# Side-chain changes in a nanobody against a Tautonia response regulator

The surface covered by the starting nanobody is a largely nonpolar patch of helix, bordered by the target's N-terminus and C-terminal tail. The target is a response regulator transcription factor from Tautonia, possibly a single domain of it. Every structure and outcome described here is computed, and none rests on a binding measurement.

Target sequence: MFPHLLLAESDPSLRSILADYFASLGFQVETANDGLDCLDRLRSSQPEVIVIDADLAWGGGDGVLSLIHERQSQVPQAVIAIGTESPERLADRLGLSPQVCLSKPVHPSSLVIRIATQLFTTNLQTANMPAFR

Starting nanobody: QVQLQESGGGLVQAGGSLRLSCAASGSPLEILFDGWYRQAPGKEREFVATIGPGLVTVYADSVKGRFTISRDNAKNTVYLQMNSLKPEDTAVYYCAVLGIPRFRRREKYSYWGQGTQVTVSS

This is the structural model for those sequences.
Amino acid sequence: MFPHLLLAESDPSLRSILADYFASLGFQVETANDGLDCLDRLRSSQPEVIVIDADLAWGGGDGVLSLIHERQSQVPQAVIAIGTESPERLADRLGLSPQVCLSKPVHPSSLVIRIATQLFTTNLQTANMPAFR
Amino acid sequence: QVQLQESGGGLVQAGGSLRLSCAASGSPLEILFDGWYRQAPGKEREFVATIGPGLVTVYADSVKGRFTISRDNAKNTVYLQMNSLKPEDTAVYYCAVLGIPRFRRREKYSYWGQGTQVTVSS
């Protein structure tokens, strides 16, 4: 069973391209086209991975990420934010590490690299994997 | 519990080749990705390559065209063929397996090898 990935992106062309790419890699992809839709799907499906556009229609990605951050249970194991600002500005706005933020235009392989890295390292939060820290 | 056994590291001259292997054994997982990472002295660990279940591959820009990741499902082994090696490729190379345990399991779904040293002399 592959990881469940929620893709929250308002641009239908970008949403379709990214969803198809992630599905081809074996993710179980679910999409959301605005902040309300994204929150509804987070609550109902509890994805392991979220890719979220900071510039979502209604509520924006920052509203969604603030709610995820305040609720420490049911947090996705990997969080990636994309947007039109620099990674540093996205990180400041969203309360994230710059390493999980990407500026548009995004190359889909860059997203996969960051997702895989987070998934590989999230299970190491038990502090027993010193070879990679 | 999954165990990863890395092999194939060593010393090689610039322009040479090495093939790294990572054999997985132990309890079965539904494997999603196999990957290679490396860490040079004094640097942070960096991504090298990954291969998914559909054999779709992704490479770091620094190795694209020189390295090839592949998987032999019959041997439960992933390989990293490294060609045209440069001194900058010197690092400890780690393999990783990302898999999803069956529903209701408590096993973590990522596993790491112990690392194999690759040294490229000029």
């Amino acid at each position: 069973m592959f990881p469940h990935l929620l893709l929250a992106e308002s641009d239908p062309s970008l949403r379709s391209i990214l969803a198809d790419y992630f599905a081809s890699l074996g993710f179980q992809v679910e999409t959301a086209n605005d902040g309300l839709d994204c929150l509804d799907r987070l609550r109902s499906s509890q994805p392991e991975v979220i890719v979220i556009d900071a510039d979502l229609a209604w509520g924006g990605g920052d509203g969604v990420l603030s709610l995820i951050h305040e609720r420490q249970s049911q947090v996705p194991q990997a969080v990636i934010a994309i947007g039109t600002e620099s990674p540093e500005r996205l990180a400041d706005r969203l309360g994230l590490s710059p390493q999980v933020c990407l500026s548009k235009p995004v190359h889909p392989s860059s997203l996969v690299i960051r997702i895989a890295t987070q998934l590989f390292t999230t299970n190491l939060q038990t502090a027993n994997m010193p070879a990679f820290r | 519990q999954v165990q990863l056994q890395e092999s194939g590291g060593g010393l090689v001259q610039a322009g040479g080749s090495l093939r790294l292997s990572c054999a997985a054994s132990g309890s079965p997982l539904e494997i999603l990705f196999d990957g290679w990472y490396r860490q040079a002295p004094g640097k942070e660990r960096e991504f090298v390559a990954t291969i998914g279940p559909g054999l779709v591959t992704v490479y770091a820009d620094s190795v694209k065209g020189r390295f090839t990741i592949s998987r032999d499902n019959a041997k439960n082994t992933v390989y990293l063929q490294m060609n045209s090696l440069k001194p900058e490729d010197t690092a400890v190379y780690y393999c990783a397996v990302l898999g999803i345990p069956r529903f209701r399991r408590r096993e973590k779904y990522s596993y790491w090898g112990q690392g194999t040293q690759v040294t490229v002399s000029s």

Residues are numbered sequentially along each chain, without an antibody numbering scheme. At the outset, the binder's CDR1 lies against target Met1, Phe2, Pro3, Phe27 and Phe120, while CDR2 reaches Phe2, Leu25 and Ile113. CDR3 and the framework cover Thr117, Leu119, Phe120 and parts of the tail. Each variant makes one change to the running best, initially the starting nanobody, and is compared with it.

## p.Val58Gly

The CDR2 change p.Val58Gly scores below the starting design. Valine rests against Ile113 on a target helix, whereas the glycine variant cannot be placed on the target with confidence. Removing the side chain probably costs a nonpolar contact and loosens the backbone, so Val58 stays.

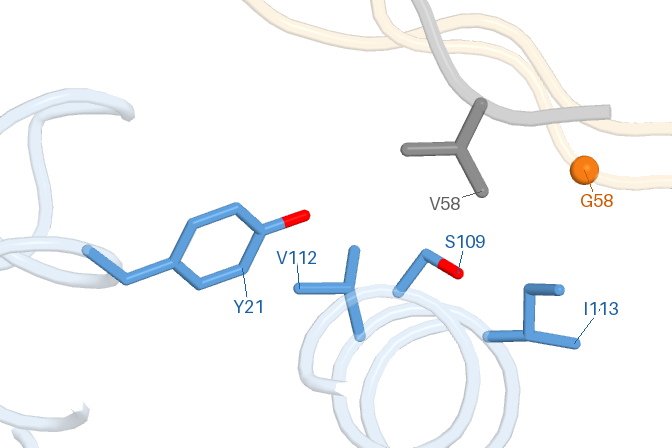
The p.Val58Gly site near target Tyr21, Ser109, Val112 and Ile113, with the old side chain gray, the new residue orange and the target blue. Dashes in these pictures mark polar contacts in a single prediction; the discussion ignores those that don't recur across predictions.

## p.Phe33Met

In CDR1, p.Phe33Met is predicted to stabilize the complex. Phenylalanine contacts target Phe27 and Phe120; methionine keeps Phe120 and exchanges Phe27 for Ala116 as the binder shifts position. A flexible nonpolar chain may fit this helix better than a rigid ring. The variant becomes the running best.

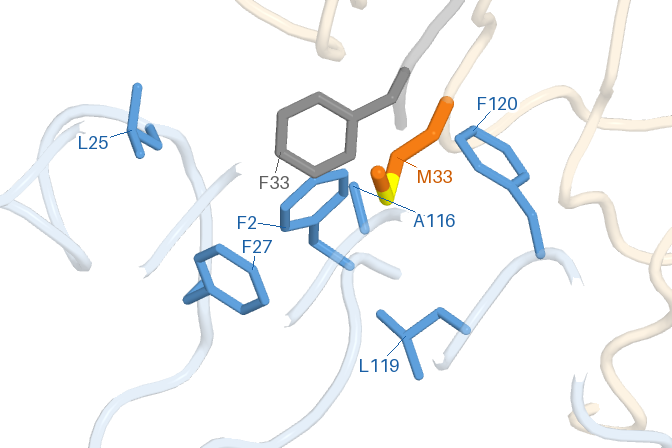
The p.Phe33Met change among target Phe27, Ala116, Leu119 and Phe120.

## p.Pro53Ile

With p.Pro53Ile in CDR2, the predicted effect is neutral. Both side chains lie against target Phe2, and binder Lys108 gains a contact with target Glu48. One compact nonpolar residue apparently substitutes for another here, and Pro53 is retained.

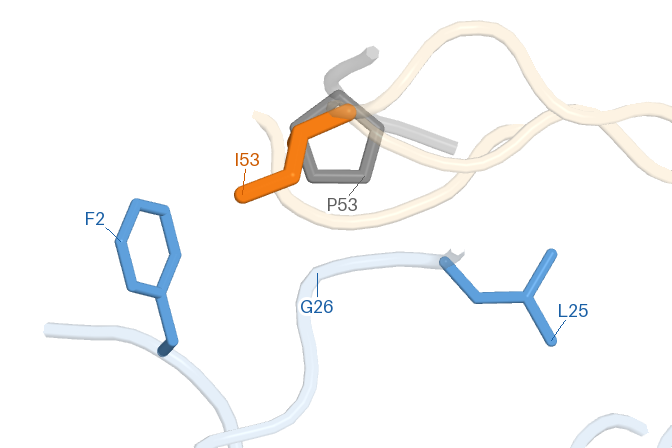
The p.Pro53Ile change beside target Phe2, Leu25 and Gly26.

## p.Tyr109Leu

The CDR3 change p.Tyr109Leu is expected to reduce affinity sharply. In the running best, tyrosine leans on target Gln125 and hydrogen-bonds to it. Leucine has no side-chain group that could form this bond, and the variant yields no reliable binding geometry, which leaves the cause uncertain. Tyr109 remains.

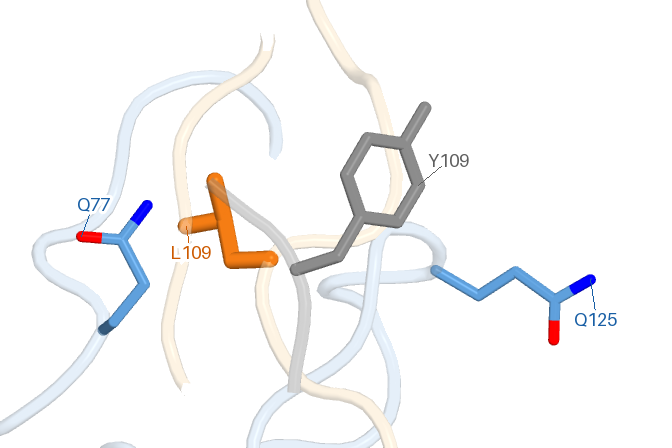
The p.Tyr109Leu change with target Gln77 and Gln125.

## p.Leu32Val

Shortening a CDR1 side chain through p.Leu32Val is expected to enhance affinity. Leucine touches target Met1, while valine sits on Pro3, which binder Pro53 and Lys108 now also reach. The smaller residue plausibly lets all three CDRs gather around the target's N-terminus. This change is carried forward alongside Met33.

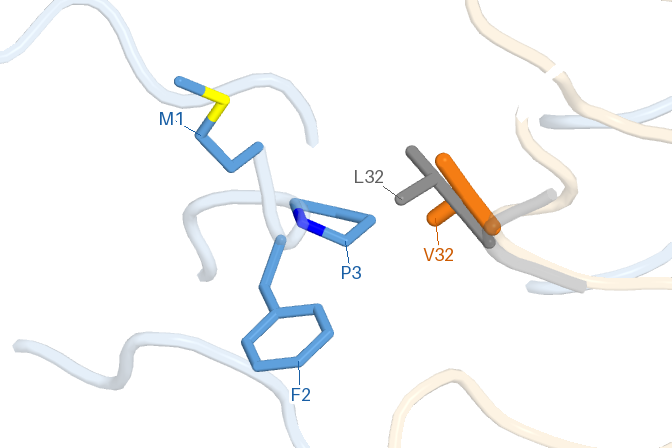
The p.Leu32Val change beside target Met1, Phe2 and Pro3.

## p.Asp34Glu

The variant p.Asp34Glu, also in CDR1, scores far below the running best. Either acid only grazes target Phe120, but with glutamate the binder moves. Its Pro53 and Lys108 leave target Pro3, and its Gly54 loses a backbone hydrogen bond to target Leu25. The damage appears indirect, since the charge and local contact are preserved.

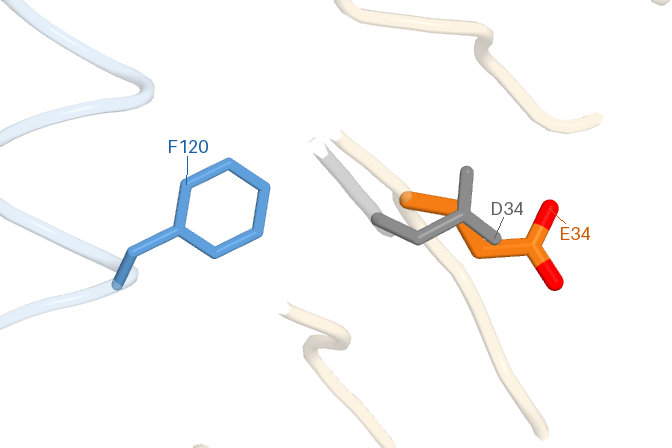
The p.Asp34Glu change near target Phe120.

## p.Asp34Ile

At the same position, p.Asp34Ile is predicted to destabilize the complex severely. Aspartate's marginal contact with target Phe120 gives way to a model with no dependable placement. Since both a longer acid and a nonpolar residue fare badly, Asp34 may support the binder's own shape, although its target contacts cannot establish this. It is kept.

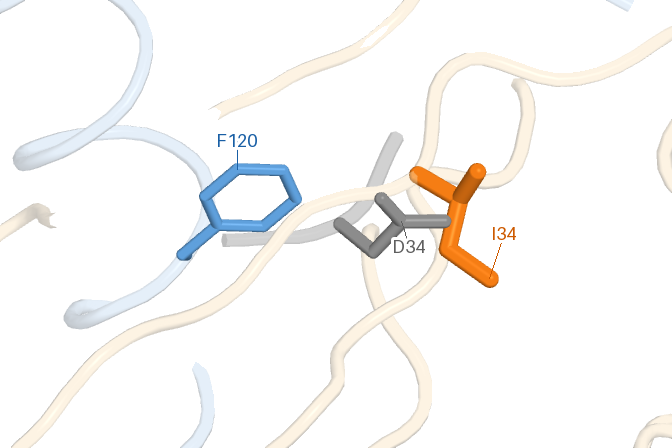
The p.Asp34Ile change near target Phe120.

## p.Gly54Gln

For p.Gly54Gln in CDR2, the predicted effect is negative. Glycine bonds backbone to backbone with target Leu25; glutamine loses that hydrogen bond and merely brushes Ser24, Leu25 and Gly26. Binder Pro53 also comes away from target Pro3 and Gly26. A long side chain may prevent the loop's close approach, and the change is dropped.

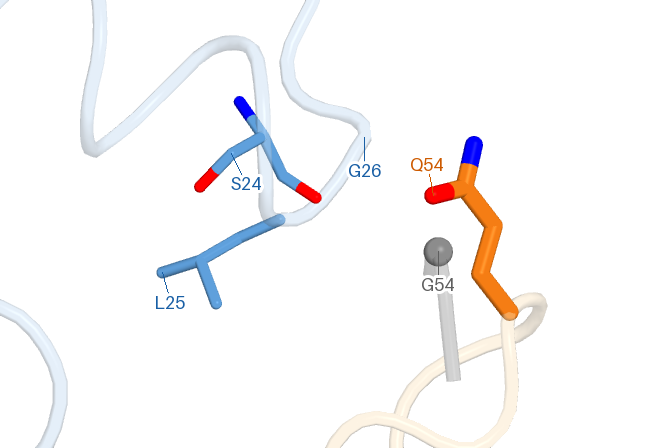
The p.Gly54Gln change beside target Ser24, Leu25 and Gly26.

## p.Gly52Phe

Adding a ring to CDR2 with p.Gly52Phe is predicted to stabilize the complex. Glycine scarcely reaches target Leu25, whereas phenylalanine nestles against Leu25, Phe27, Val112 and Ala116, apparently filling a vacant hydrophobic pocket. Binder Met33 replaces Leu98 against target Leu119, and binder Tyr109 and Ser110 gain contacts with target Asn123 and Thr121, respectively. Phe52 joins Val32 and Met33 in the running best.

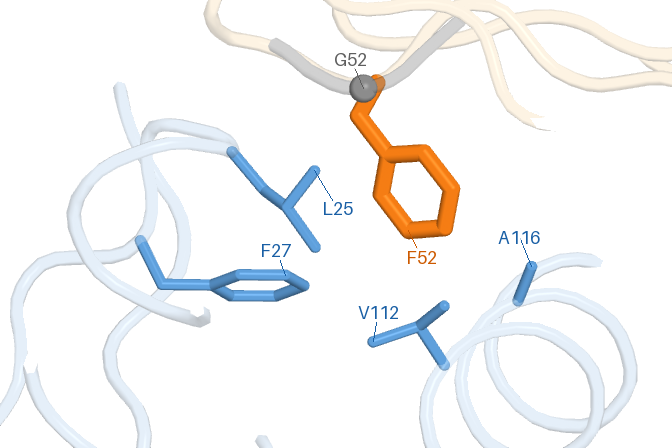
The p.Gly52Phe change among target Leu25, Phe27, Val112 and Ala116.

## p.Arg105Glu

The charge reversal p.Arg105Glu in CDR3 scores about level with the running best. Neither residue holds a lasting contact with the target, which probably explains the tolerance. Elsewhere, binder Val2 gains a backbone hydrogen bond to target Asn128, while binder Trp112 lets go of target Thr126. Arg105 stays.

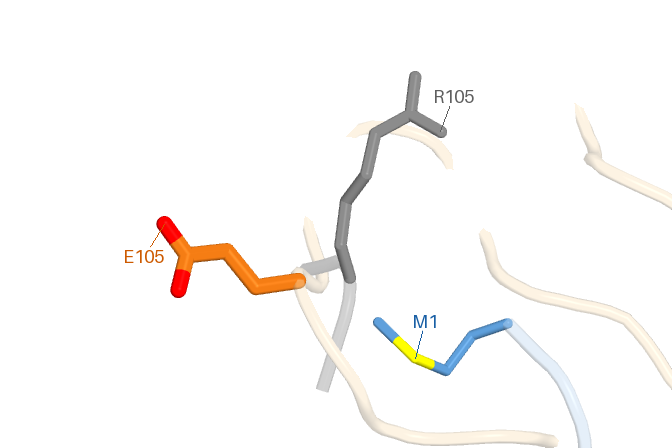
The p.Arg105Glu change with target Met1.

## p.Gly54Asp

In CDR2, p.Gly54Asp is expected to reduce affinity. Glycine's backbone bond to target Leu25 disappears, and aspartate finds no stable partner. Binder Phe52, Pro53 and Arg45 also lose target Ala116, Pro3 and Phe132, respectively. As with glutamine, the loop seems unable to seat itself, so glycine is retained.

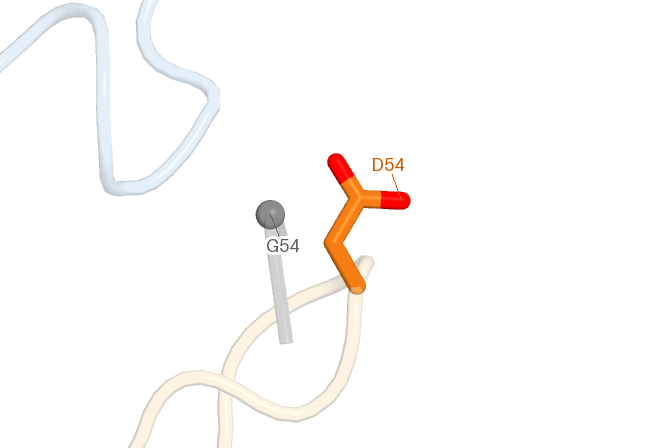
The p.Gly54Asp change, with the old binder overlaid on the new pose and no target residue near enough to draw.

## p.Tyr59Ser

The CDR2 change p.Tyr59Ser is predicted to leave stability essentially unchanged. Neither tyrosine nor serine engages the target consistently, so the ring seems to contribute little to the interface. The running best keeps Tyr59.

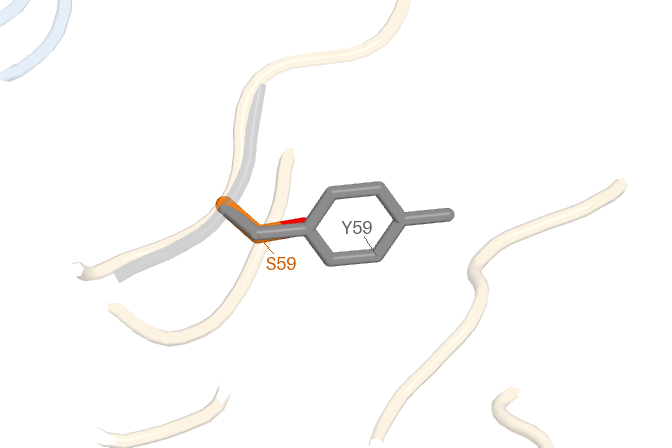
The p.Tyr59Ser change, with no target residue close enough to show.

## p.Tyr109Ile

In CDR3, p.Tyr109Ile is expected to leave affinity about the same, and it is not adopted. Tyrosine now lies against target Asn123 and Gln125, of which isoleucine keeps only Gln125. Binder Ser110 loses its contact with target Thr121 and a backbone bond to Thr122, and binder Trp112 loses its bond to target Thr126.

A ring is therefore not essential in this setting. The contacts do not explain the contrast with leucine, which was tested before Val32 and Phe52 were present.

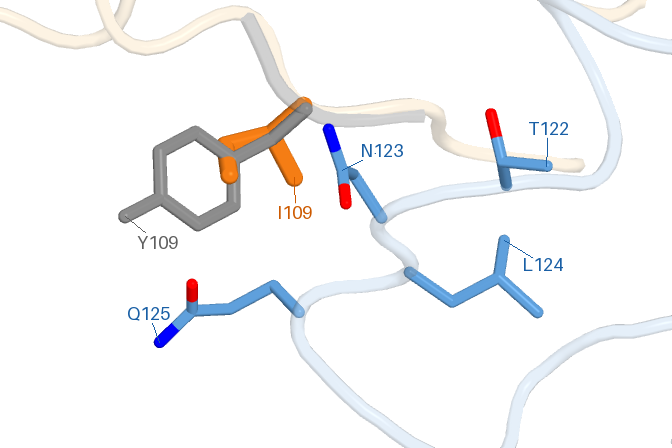
The p.Tyr109Ile change beside target Thr122, Asn123, Leu124 and Gln125.

## p.Ser110Tyr

The predicted effect of p.Ser110Tyr in CDR3 is strongly negative. Serine hydrogen-bonds to the backbone of target Phe120 and Thr122, and its own backbone pairs with Thr122 and Gln125. Tyrosine lies against Leu119, Phe120 and Asn123 but forms none of these bonds.

Binder Met33 loses target Ala116 and Leu119, and contacts around the target's N-terminus rearrange. The ring probably crowds the place where the helix runs into the tail, and the change is discarded.

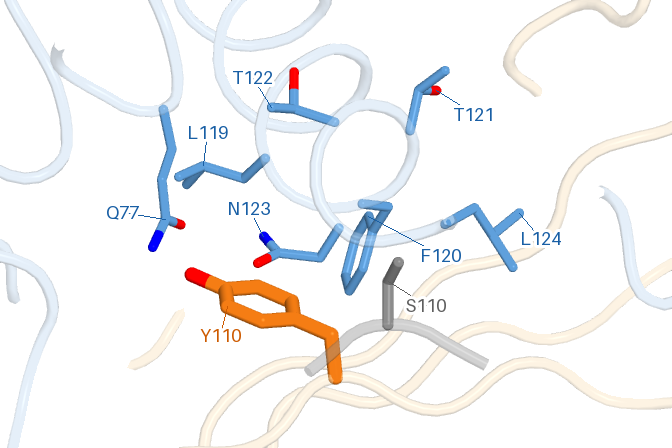
The p.Ser110Tyr change along target Leu119 to Leu124.

## p.Gly54Ser

The CDR2 variant p.Gly54Ser scores on a par with the running best. Serine preserves glycine's backbone bond to target Leu25 and adds hydrogen bonds to the backbone of Ser24 and Leu25, while binder Trp112 loses target Pro130. Unlike glutamine and aspartate, this small, neutral residue seems compatible with the loop's close approach. The extra bonds bring no predicted gain, so Gly54 stays.

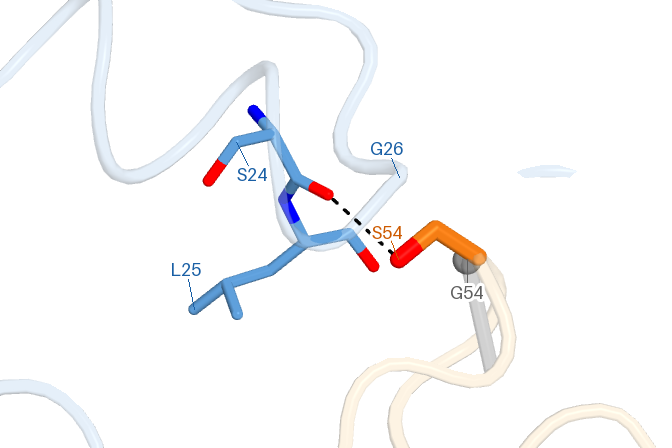
The p.Gly54Ser change beside target Ser24, Leu25 and Gly26.

## p.Pro53Arg

Placing a charge in CDR2 with p.Pro53Arg is predicted to destabilize the complex greatly. Proline rests on target Phe2, Pro3 and Gly26; arginine keeps only Gly26 and bonds to the Leu25 backbone. The binder shifts, and its Tyr37 trades hydrogen bonds with target Thr117 for one with Thr121. Given the earlier tolerance of isoleucine, this site appears to suit compact nonpolar residues. Pro53 remains.

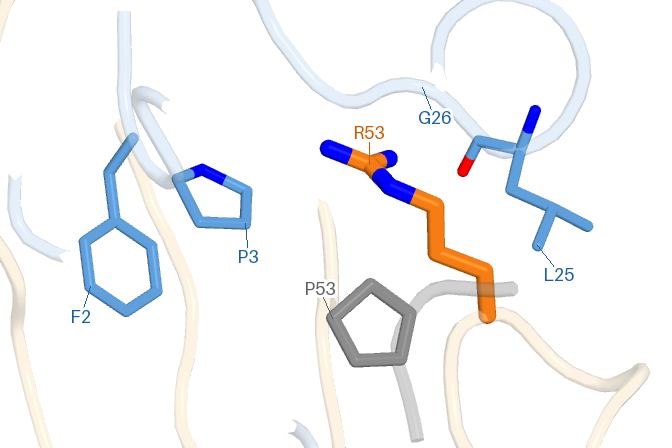
The p.Pro53Arg change near target Phe2, Pro3, Leu25 and Gly26, with the old binder overlaid on the new pose.

## p.Phe52Tyr

The CDR2 variant p.Phe52Tyr scores far below the running best. Of phenylalanine's target partners Leu25, Phe27, Val112 and Ala116, tyrosine retains only Ala116, and CDR3 loses contacts with target Thr121 and Asn123. The pocket probably offers the added hydroxyl neither room nor a hydrogen-bond partner, so Phe52 is kept.

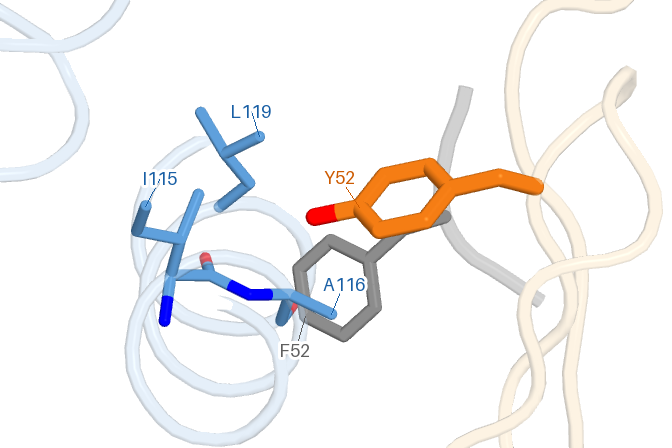
The p.Phe52Tyr change near target Ile115, Ala116 and Leu119, with the old binder overlaid on the new pose.

## p.Ser110Phe

In CDR3, p.Ser110Phe is expected to reduce affinity substantially. Like tyrosine, phenylalanine replaces serine's hydrogen bonds with packing against target Leu119, Phe120 and Asn123. Binder Trp112 gains target Leu124, but binder Arg45, Tyr94 and Leu98 lose target Phe132, Pro130 and Phe120, respectively. Both rings behave alike, which points to bulk and lost bonds as the likely cause. Ser110 stays.

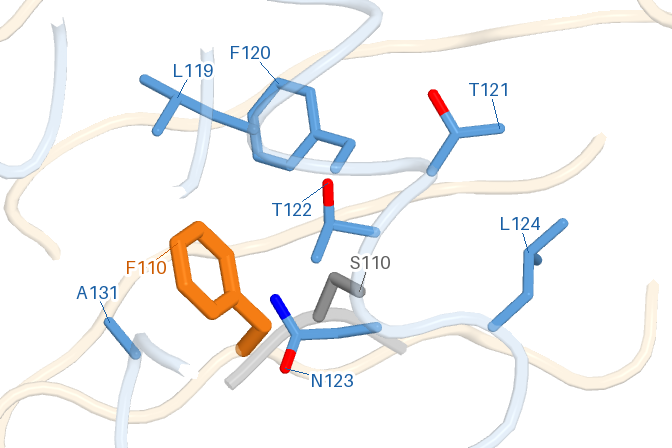
The p.Ser110Phe change with target Leu119 to Leu124 and Ala131.

## The resulting design

The best design overall combines p.Leu32Val, p.Phe33Met and p.Gly52Phe. It scores far above the starting nanobody, and its interface is predicted with confidence.

Final nanobody: QVQLQESGGGLVQAGGSLRLSCAASGSPLEIVMDGWYRQAPGKEREFVATIFPGLVTVYADSVKGRFTISRDNAKNTVYLQMNSLKPEDTAVYYCAVLGIPRFRRREKYSYWGQGTQVTVSS

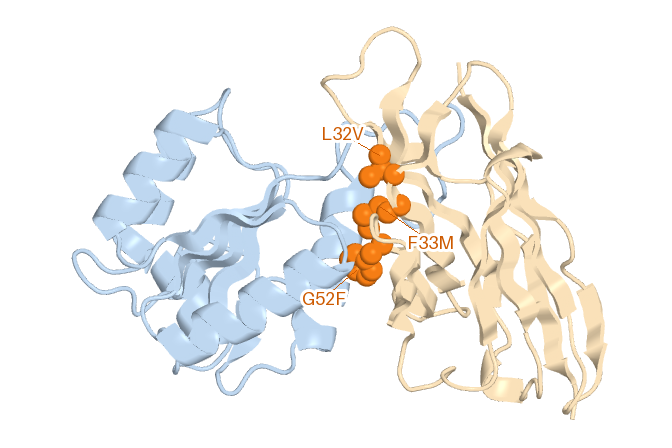
The whole final complex, with the target pale blue, the binder pale orange and the side chains that differ from the start as orange spheres.

## What this target wants from a binder

The predictions favor nonpolar side chains matched in size to the target's helical patch. Binder Phe52 fills the pocket of target Leu25, Phe27, Val112 and Ala116, flexible Met33 spans Ala116, Leu119 and Phe120, and Val58 rests on Val112. At the target's N-terminus, the models prefer the short Val32 and a compact nonpolar residue at binder position 53.

Backbone hydrogen bonds appear to secure the edges. Glycine or serine at binder position 54 pairs with target Leu25, and the small, polar Ser110 holds the helix end and tail. Framework Tyr37 bonds to target Thr117 and framework Trp112 to Phe120, although neither is varied here.

The predictions argue against a ring hydroxyl at binder position 52, arginine at 53, glutamine or aspartate at 54, glycine at 58 and aromatic bulk at 110. Asp34 is best preserved despite its minimal contact, and position 109 calls for caution, given its mixed results. Positions 59 and 105, which make no lasting target contact, tolerate the changes tried without predicted benefit.